The target is a copper-binding protein from Kouleothrix, possibly a single domain of it.

Target sequence: METEQLLVPEISCNHCVRAISDAVNALPGVQLVTVDLAGKTVRVAHDRRTDLAAIMGAINEAGYEEIAVLT

Starting nanobody, numbered sequentially along the chain: EVQLVESGGGLVQPGGSLRLSCAASGRTDSIGYMAWFRQAPGQEREFVAGINWNGDDTLYADSVRGRFTNSRDNSKNTLYLQMNSLRAEDTAVYYCAAASFVVVKGRISASDMDYWGQGTLVTVSS

Predicted starting complex, target first:
């Protein structure tokens, strides 16, 4: 189980939350997804069936190109 | 800061009902998620039910599904837990908790929550 924390500055409303949710939830092995609208962060807990690159790619495909990985 | 105050706990017989309330105050515009946890003596805090601030999507622990109903009154910034068909194993201090994020998928743990109330005791005993 690994947890990714991503800054996605383009998040602004509930439509953004739904778009990101749909994209990330389509990936295998996603266990927890949270979105902080004020902080513009997405947290994803996942197992080995997916990885950071796939998660970022899904968010990119949803239309969010700017993503920073938070440590 | 956000302050959370629980109320509605008490002594009830098995099979009975109670309704808990959690009033939020302070920076309530920063709340994205609210949840109920409970802690029996000698146990860790256990997730009971959670709801996003702008949705009706409630996730329940298996042990309470079908017996407890989580709901929210937006006009009063208040979270409710209707507890029916109470059992002795439901005896615990019930805590209200809040976080700034919304939960899209999955169940969060106690360590993920940003704000906590002081708790209200529910005792189910004959």
């Amino acid at each position: 189980m690994e947890t990714e924390q991503l800054l996605v500055p383009e998040i602004s409303c509930n439509h953004c939350v739904r778009a990101i949710s749909d994209a990330v939830n389509a990936l295998p092995g996603v266990q927890l997804v949270t979105v902080d609208l004020a902080g513009k962060t997405v947290r994803v807990a996942h197992d080995r069936r997916t990885d950071l690159a796939a998660i970022m790619g899904a968010i990119n495909e949803a239309g969010y190109e700017e993503i920073a990985v938070l440590t | 800061e956000v302050q959370l105050v629980e109320s509605g706990g008490g002594l009830v017989q098995p099979g009975g009902s109670l309704r808990l309330s959690c009033a939020a105050s302070g920076r309530t515009d920063s709340i994205g998620y609210m949840a109920w946890f409970r802690q029996a003596p000698g146990q860790e805090r256990e997730f009971v039910a959670g709801i996003n601030w702008n949705g009706d999507d409630t996730l329940y622990a298996d042990s309470v599904r079908g017996r407890f109903t989580n709901s929210r009154d937006n006009s009063k910034n208040t979270l409710y837990l209707q507890m029916n068909s109470l059992r002795a194993e439901d005896t615990a201090v019930y805590y209200c908790a809040a976080a700034s994020f919304v939960v899209v998928k999955g169940r969060i743990s106690a360590s993920d929550m940003d704000y906590w109330g002081q708790g209200t005791l529910v005792t189910v005993s004959s």

Every structure and binding effect described here was predicted by computation, and none was measured.

## Step 1: position 104

The first mutation was valine 104 to threonine, in the binder's CDR3. The valine lay against the target's Ser21 and Val33, and its backbone was hydrogen-bonded to that of Val33.

The mutation was predicted to favor binding and was kept. Thr104 preserved the backbone pairing and added hydrogen bonds to Ser21 and the Val33 backbone. Threonine has nearly the shape of valine, so it probably satisfied these polar neighbors without disturbing the fit.

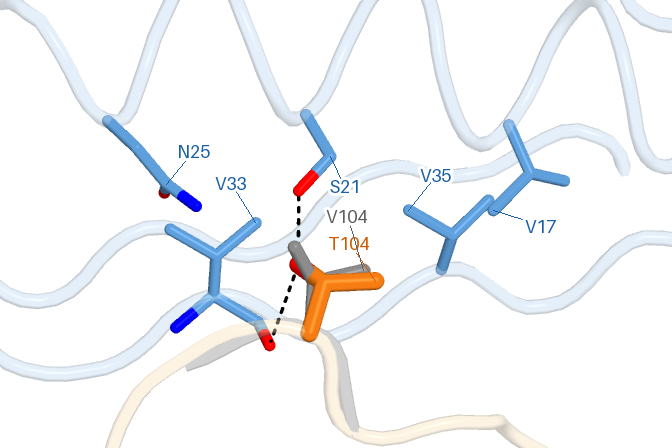
Valine 104 to threonine near the target's Ser21, Asn25 and Val33, with the old side chain gray, the new one orange and target residues blue. The close-ups each come from a single predicted structure, whose polar contacts are dashed; the text counts only contacts that most of the models share.

## Step 2: positions 100, 101 and 105

This step combined serine 100 to tyrosine, phenylalanine 101 to leucine and lysine 105 to arginine, all in CDR3. On the target, Ser100 hydrogen-bonded to Asp36, Phe101 rested on Thr34 and Asp36, and Lys105 lay across Asn25, Val30 and Val33.

The best design so far was predicted to outperform this variant by a wide margin. The complex could not be modelled reliably, and no single mutation could be blamed.

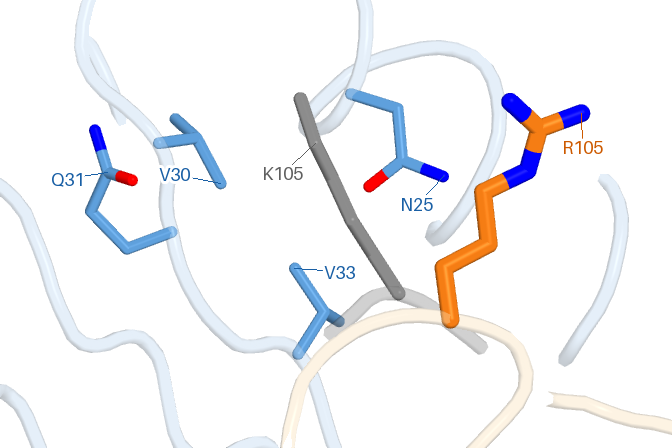
Lysine 105 to arginine, laid onto the earlier design's pose, beside the target's Asn25, Val30, Gln31 and Val33.

## Step 3: position 54

In CDR2, asparagine 54 to tryptophan replaced a residue that hydrogen-bonded to the target's Asn14.

Predicted recognition of the target was much poorer, with no dependable placement of the binder. Losing the hydrogen bond while adding a bulky ring may have been costly in this background.

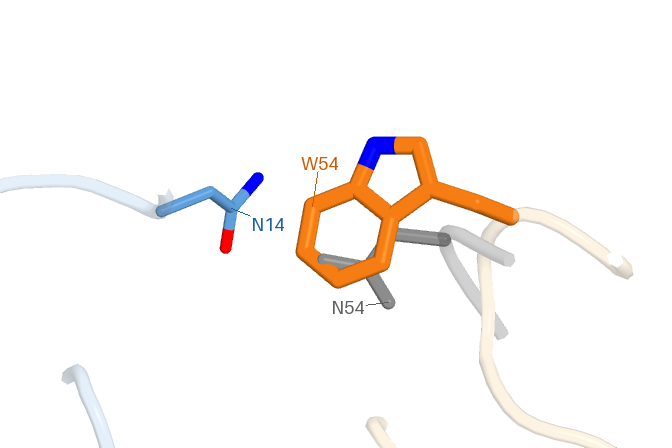
Asparagine 54 to tryptophan, laid onto the earlier design's pose, beside the target's Asn14.

## Step 4: positions 54, 101 and 112

Asparagine 54 to tryptophan returned, together with phenylalanine 101 to leucine and, in CDR3, aspartate 112 to glutamate. On the target, Asn54 contacted Asn14, Phe101 covered Thr34 and Asp36, and Asp112 formed a salt bridge with Arg43.

This binder was expected to bind more avidly than the best design so far, and all three mutations were carried forward. Trp54 settled against the target's helix at Val17 and Arg18, while Leu101 and Glu112 kept their predecessors' partners. The binder's Trp53 gained contact with Asn14, and Ser100 lost its bond to Asp36. Since Trp54 alone had fared badly, its effect apparently depended on the accompanying mutations, whose shares could not be separated.

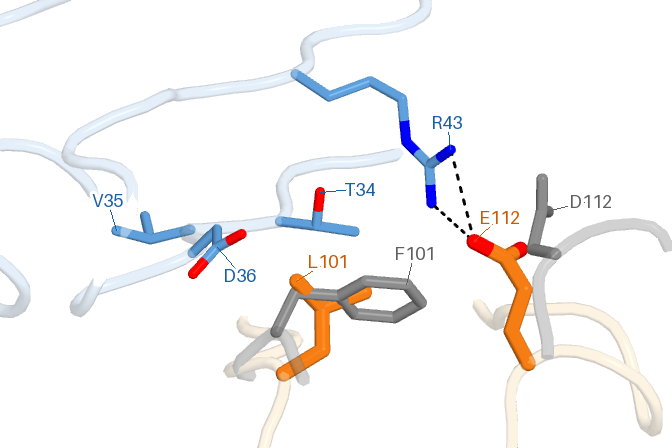
Phenylalanine 101 to leucine and aspartate 112 to glutamate, with the target's Thr34, Asp36 and Arg43.

## Step 5: positions 101, 104 and 107

The mutations were leucine 101 to phenylalanine, threonine 104 to valine and arginine 107 to threonine. Leu101 sat on the target's Thr34 and Asp36, Thr104 bonded to Ser21 and Val33, and Arg107 in CDR3 only grazed Leu32.

Relative to the best design so far, this was a far poorer predicted binder, and its position on the target was uncertain. Giving up the threonine hydroxyl that had helped in step 1 plausibly contributed.

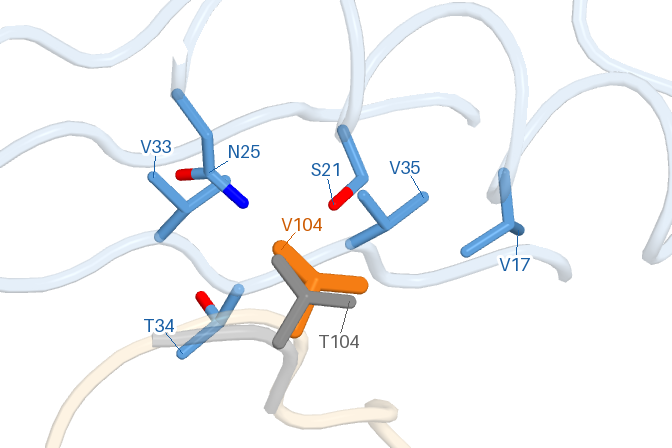
Threonine 104 to valine among the target's Ser21, Asn25 and Val33.

## Step 6: positions 101, 103 and 104

This step made leucine 101 to glutamate, valine 103 to isoleucine and threonine 104 to tryptophan. Leu101 touched the target's Thr34 and Asp36, Val103 leaned on Thr34, and Thr104 fitted between Ser21 and Val33.

Computed affinity turned out much lower, and no credible complex emerged. Glutamate could have been repelled by Asp36, and tryptophan may have been too large for the space between helix and strand, but neither was tested alone.

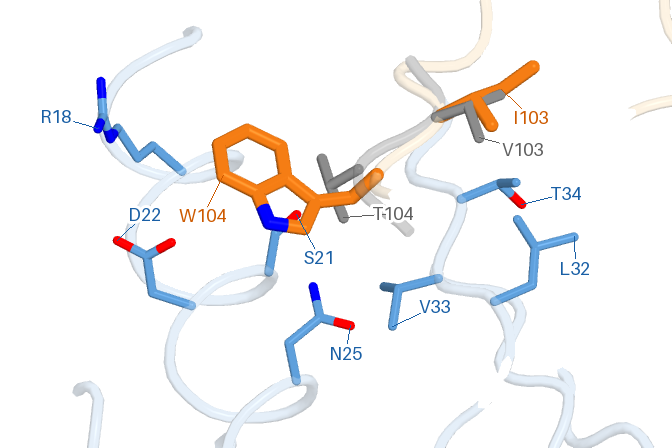
Threonine 104 to tryptophan and valine 103 to isoleucine, near the target's Ser21, Asn25, Val33 and Thr34.

## Step 7: position 102

Valine 102 to isoleucine altered a CDR3 residue that touched the target's Val35 and paired with it backbone to backbone.

The mutation favored binding in the prediction and was retained. Ile102 kept both interactions and also reached Val17 on the helix. Its extra carbon probably filled the hydrophobic space between the two target valines more completely.

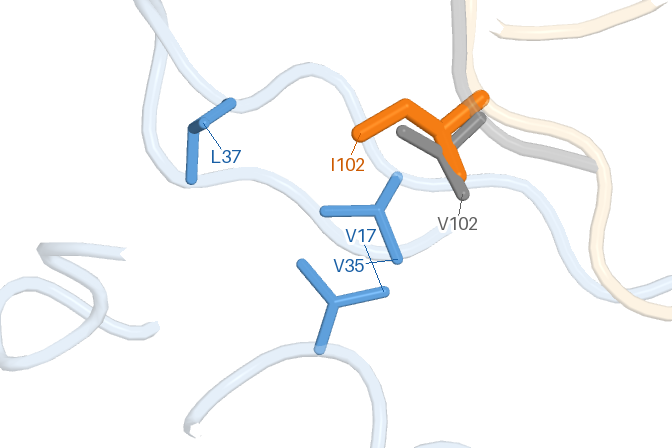
Valine 102 to isoleucine, with the target's Val17, Val35 and Leu37.

## Step 8: position 105

Lysine 105 to serine shortened a side chain that ran along the target's Asn25, Val30 and Val33 and hydrogen-bonded to the Val30 backbone.

The best design so far remained much the better predicted binder, and the variant had no trustworthy pose. Serine was probably too short to cover the surface that lysine's hydrocarbon stem had occupied.

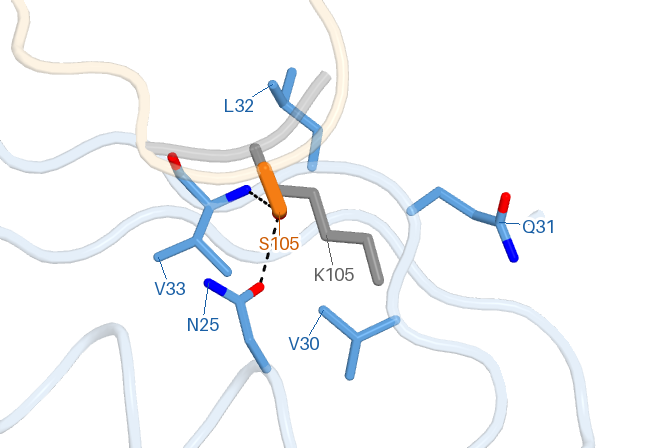
Lysine 105 to serine beside the target's Asn25, Val30 and Val33.

## Step 9: position 101

Leucine 101 to isoleucine moved the branch point of the side chain resting on the target's Thr34 and Asp36.

In this variant, modelled recognition was far poorer. Ile101 touched the same residues, and Trp54 gained contact with Asn14, but Trp53 lost Val17, Ile102 lost its packing against Val35, and Thr104 lost its bond to Ser21. Branching next to the backbone may have shifted the loop enough to loosen its neighbors.

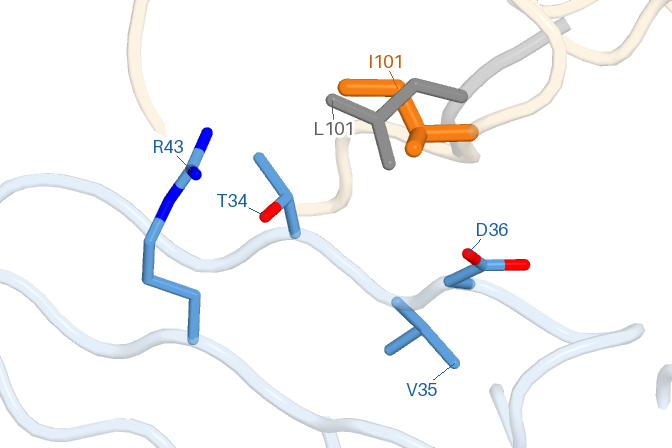
Leucine 101 to isoleucine over the target's Thr34 and Asp36.

## Step 10: position 103

Valine 103 to leucine enlarged a residue that by now only brushed the target's Leu32, Val33 and Thr34.

The binder was expected to bind much less avidly than the best design so far. Leu103 made the same faint contacts, and the binder's Asp56 even gained a salt bridge with the target's Arg18. The contacts did not explain the drop, although valine's preference for an extended backbone might have mattered.

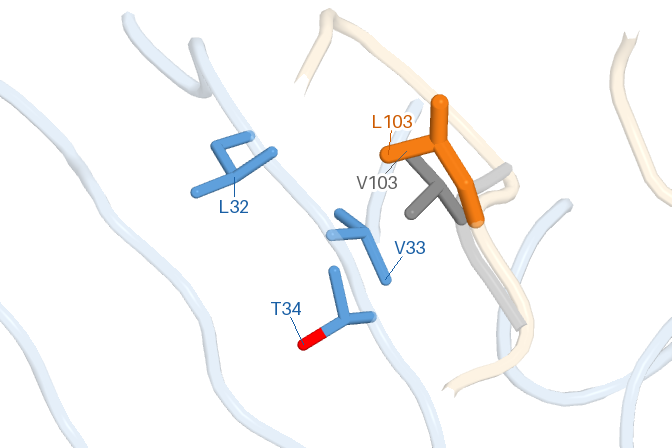
Valine 103 to leucine alongside the target's Leu32, Val33 and Thr34.

## Step 11: positions 101, 102 and 108

Here the mutations were leucine 101 to asparagine, isoleucine 102 to phenylalanine and isoleucine 108 to leucine. On the target, Leu101 covered Thr34 and Asp36, Ile102 spanned Val17 and Val35, and Ile108 in CDR3 skimmed Leu32, Thr34 and Arg43.

Together they made a far poorer predicted binder. Asn101 touched only Asp36, and Leu108 stayed peripheral. Phe102 kept the backbone pairing, but its ring lay against Asn14, Val17 and Leu37 and no longer against Val35. Trp53 lost Val17, while Asp56 gained a salt bridge with Arg18. Reduced coverage of the target strand may have outweighed the new contacts.

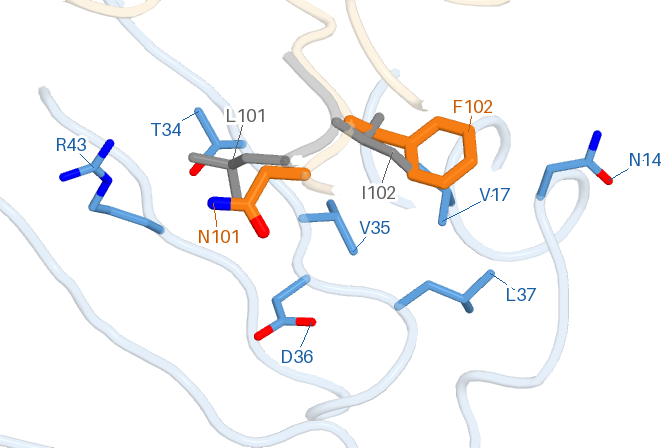
Isoleucine 102 to phenylalanine and leucine 101 to asparagine, with the target's Asn14, Val17, Thr34, Val35, Asp36 and Leu37.

## Step 12: positions 54 and 105

Tryptophan 54 to arginine was paired with lysine 105 to leucine. Trp54 then lay on the target's Arg18 and Ser21, and Lys105 on Asn25, Val30 and Val33.

Predicted affinity came out higher, and both mutations were kept. Arg54 made only slight contact with Arg18. Leu105 gave up lysine's hydrogen bond to Val30, but kept the packing and the Val33 backbone pairing and added Gln31. Thr104 lost its bond to Ser21, while its backbone gained one to Asn25. Better nonpolar coverage by leucine was a plausible cause, though neither mutation was isolated.

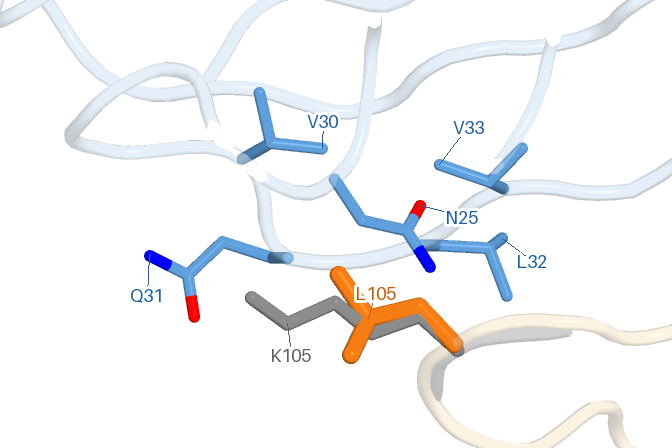
Lysine 105 to leucine against the target's Asn25, Val30, Gln31 and Val33.

## Step 13: position 101

Leucine 101 to lysine put a positive charge on the residue covering the target's Thr34 and Asp36.

The mutation strongly disfavored predicted binding, leaving the binder without a reliable position. Any attraction to Asp36 apparently failed to replace leucine's fit, and the target's nearby Arg43 may have opposed the charge.

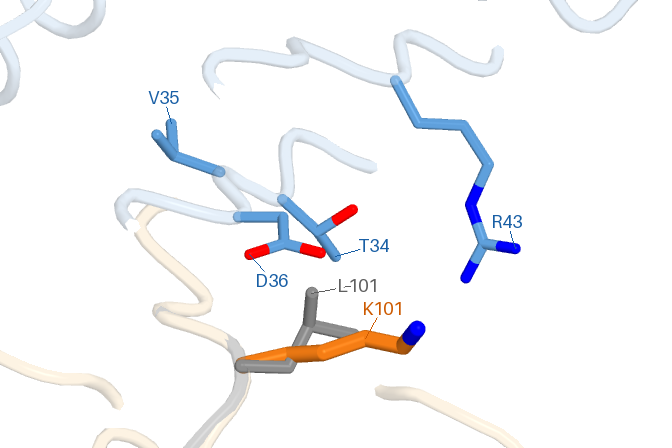
Leucine 101 to lysine near the target's Thr34, Asp36 and Arg43.

## Step 14: positions 101, 102 and 112

This step combined leucine 101 to phenylalanine, isoleucine 102 to valine and glutamate 112 to isoleucine. Their target partners had been Thr34 and Asp36 for Leu101, Val17 and Val35 for Ile102, and Arg43 for Glu112.

The best design so far was computed to be much the better binder, and the variant could not be placed with confidence. It reversed the step 7 mutation and removed the charge needed for the salt bridge, and either could have contributed.

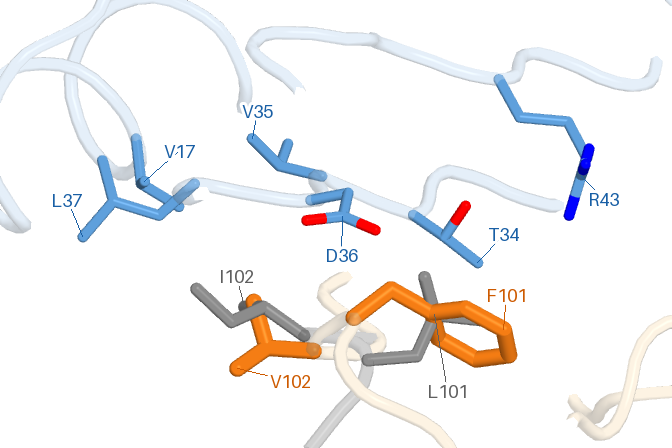
Isoleucine 102 to valine and leucine 101 to phenylalanine, with the target's Val17, Thr34, Val35 and Asp36.

## Step 15: position 101

Leucine 101 to tyrosine introduced a ring and a hydroxyl over the target's Thr34 and Asp36.

Predicted recognition was much poorer, and the modelled complex was unreliable. Phenylalanine had occupied this site in the starting design, so a ring was not excluded in itself. Tyrosine's extra length or polarity may have suited the current interface badly.

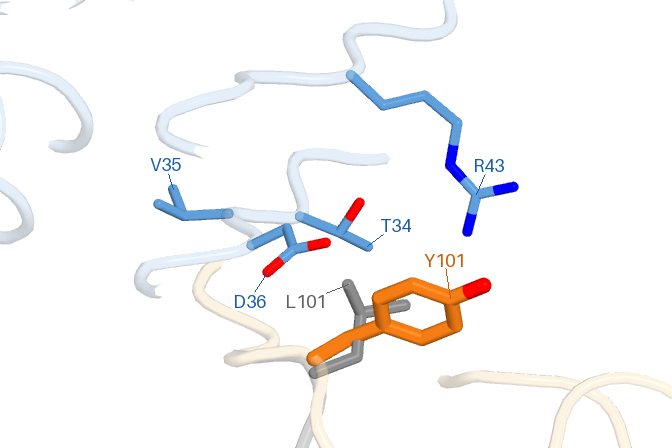
Leucine 101 to tyrosine over the target's Thr34 and Asp36.

## Step 16: positions 54 and 103

The mutations were arginine 54 to aspartate and valine 103 to threonine. Both old residues made only glancing contact, Arg54 with the target's Arg18 and Val103 with Leu32, Val33 and Thr34.

This binder was predicted to bind far less avidly, and no convincing arrangement was found. The lost contacts were too slight to explain this, and an acidic residue near Arg18 brought no evident rescue.

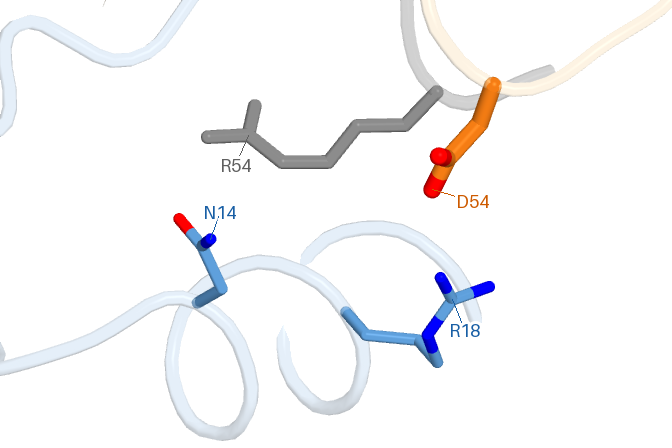
Arginine 54 to aspartate, laid onto the earlier design's pose, near the target's Asn14 and Arg18.

## Step 17: position 105

Leucine 105 to arginine restored a positive charge where leucine lay across the target's Asn25, Val30, Gln31 and Val33.

The result was a roughly equivalent predicted binder, and leucine stayed. Arg105 covered the same residues and hydrogen-bonded to the backbones of Asn25 and Val30. Arg54 moved into fuller contact with Arg18, while Thr104 lost its side-chain bond to the Val33 backbone. The site seemed to need enough hydrocarbon to cover it, with or without a charged tip.

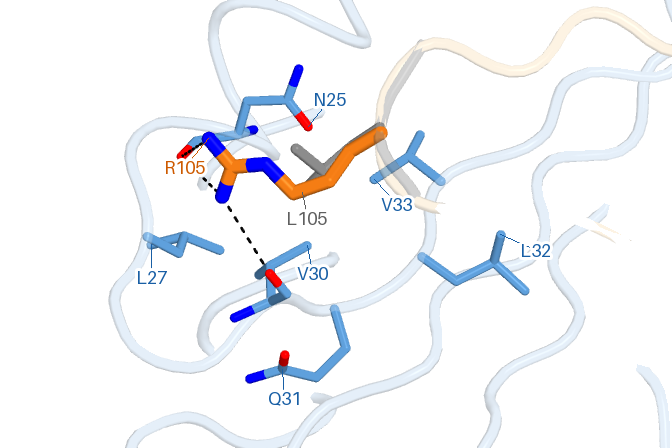
Leucine 105 to arginine beside the target's Asn25, Val30, Gln31 and Val33.

## What the target wants

The best design overall came from step 12. It had a confidently modelled interface and was predicted to bind far better than the start, from which it differed by Arg54, Leu101, Ile102, Thr104, Leu105 and Glu112.

Final sequence: EVQLVESGGGLVQPGGSLRLSCAASGRTDSIGYMAWFRQAPGQEREFVAGINWRGDDTLYADSVRGRFTNSRDNSKNTLYLQMNSLRAEDTAVYYCAAASLIVTLGRISASEMDYWGQGTLVTVSS

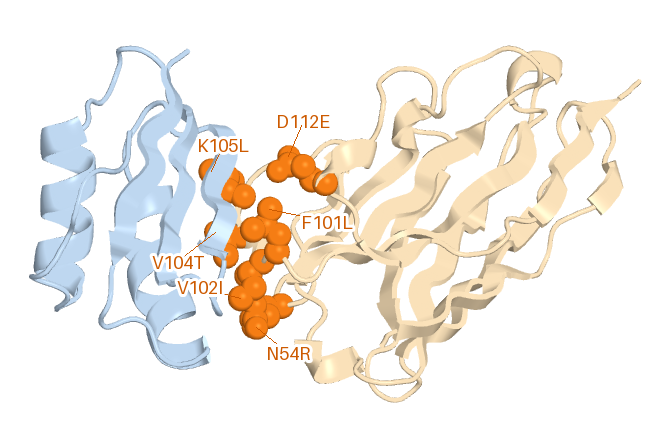
The final complex, with the target pale blue, the binder pale orange and the side chains that differ from the start as orange spheres.

The predictions favored a CDR3 that paired its backbone with the target strand at Val33 and Val35, while its side chains reached toward the adjacent helix. On the binder, they favored isoleucine at 102 to span Val17 and Val35, and a small, hydroxyl-bearing threonine at 104 between Ser21 and Val33. Position 105 did best with leucine or arginine covering Asn25, Val30, Gln31 and Val33. Leucine at 101 suited Thr34 and Asp36, and every successive best design kept an acidic residue at 112 opposite Arg43. Position 54 depended on context and ended with little direct contact.

The predictions argued against isoleucine, lysine or tyrosine at 101, leucine in place of Val103, and a side chain as short as serine at 105. Large aromatics at 102 or 104 and loss of the acid at 112 also looked unfavorable, but were tested only alongside other mutations.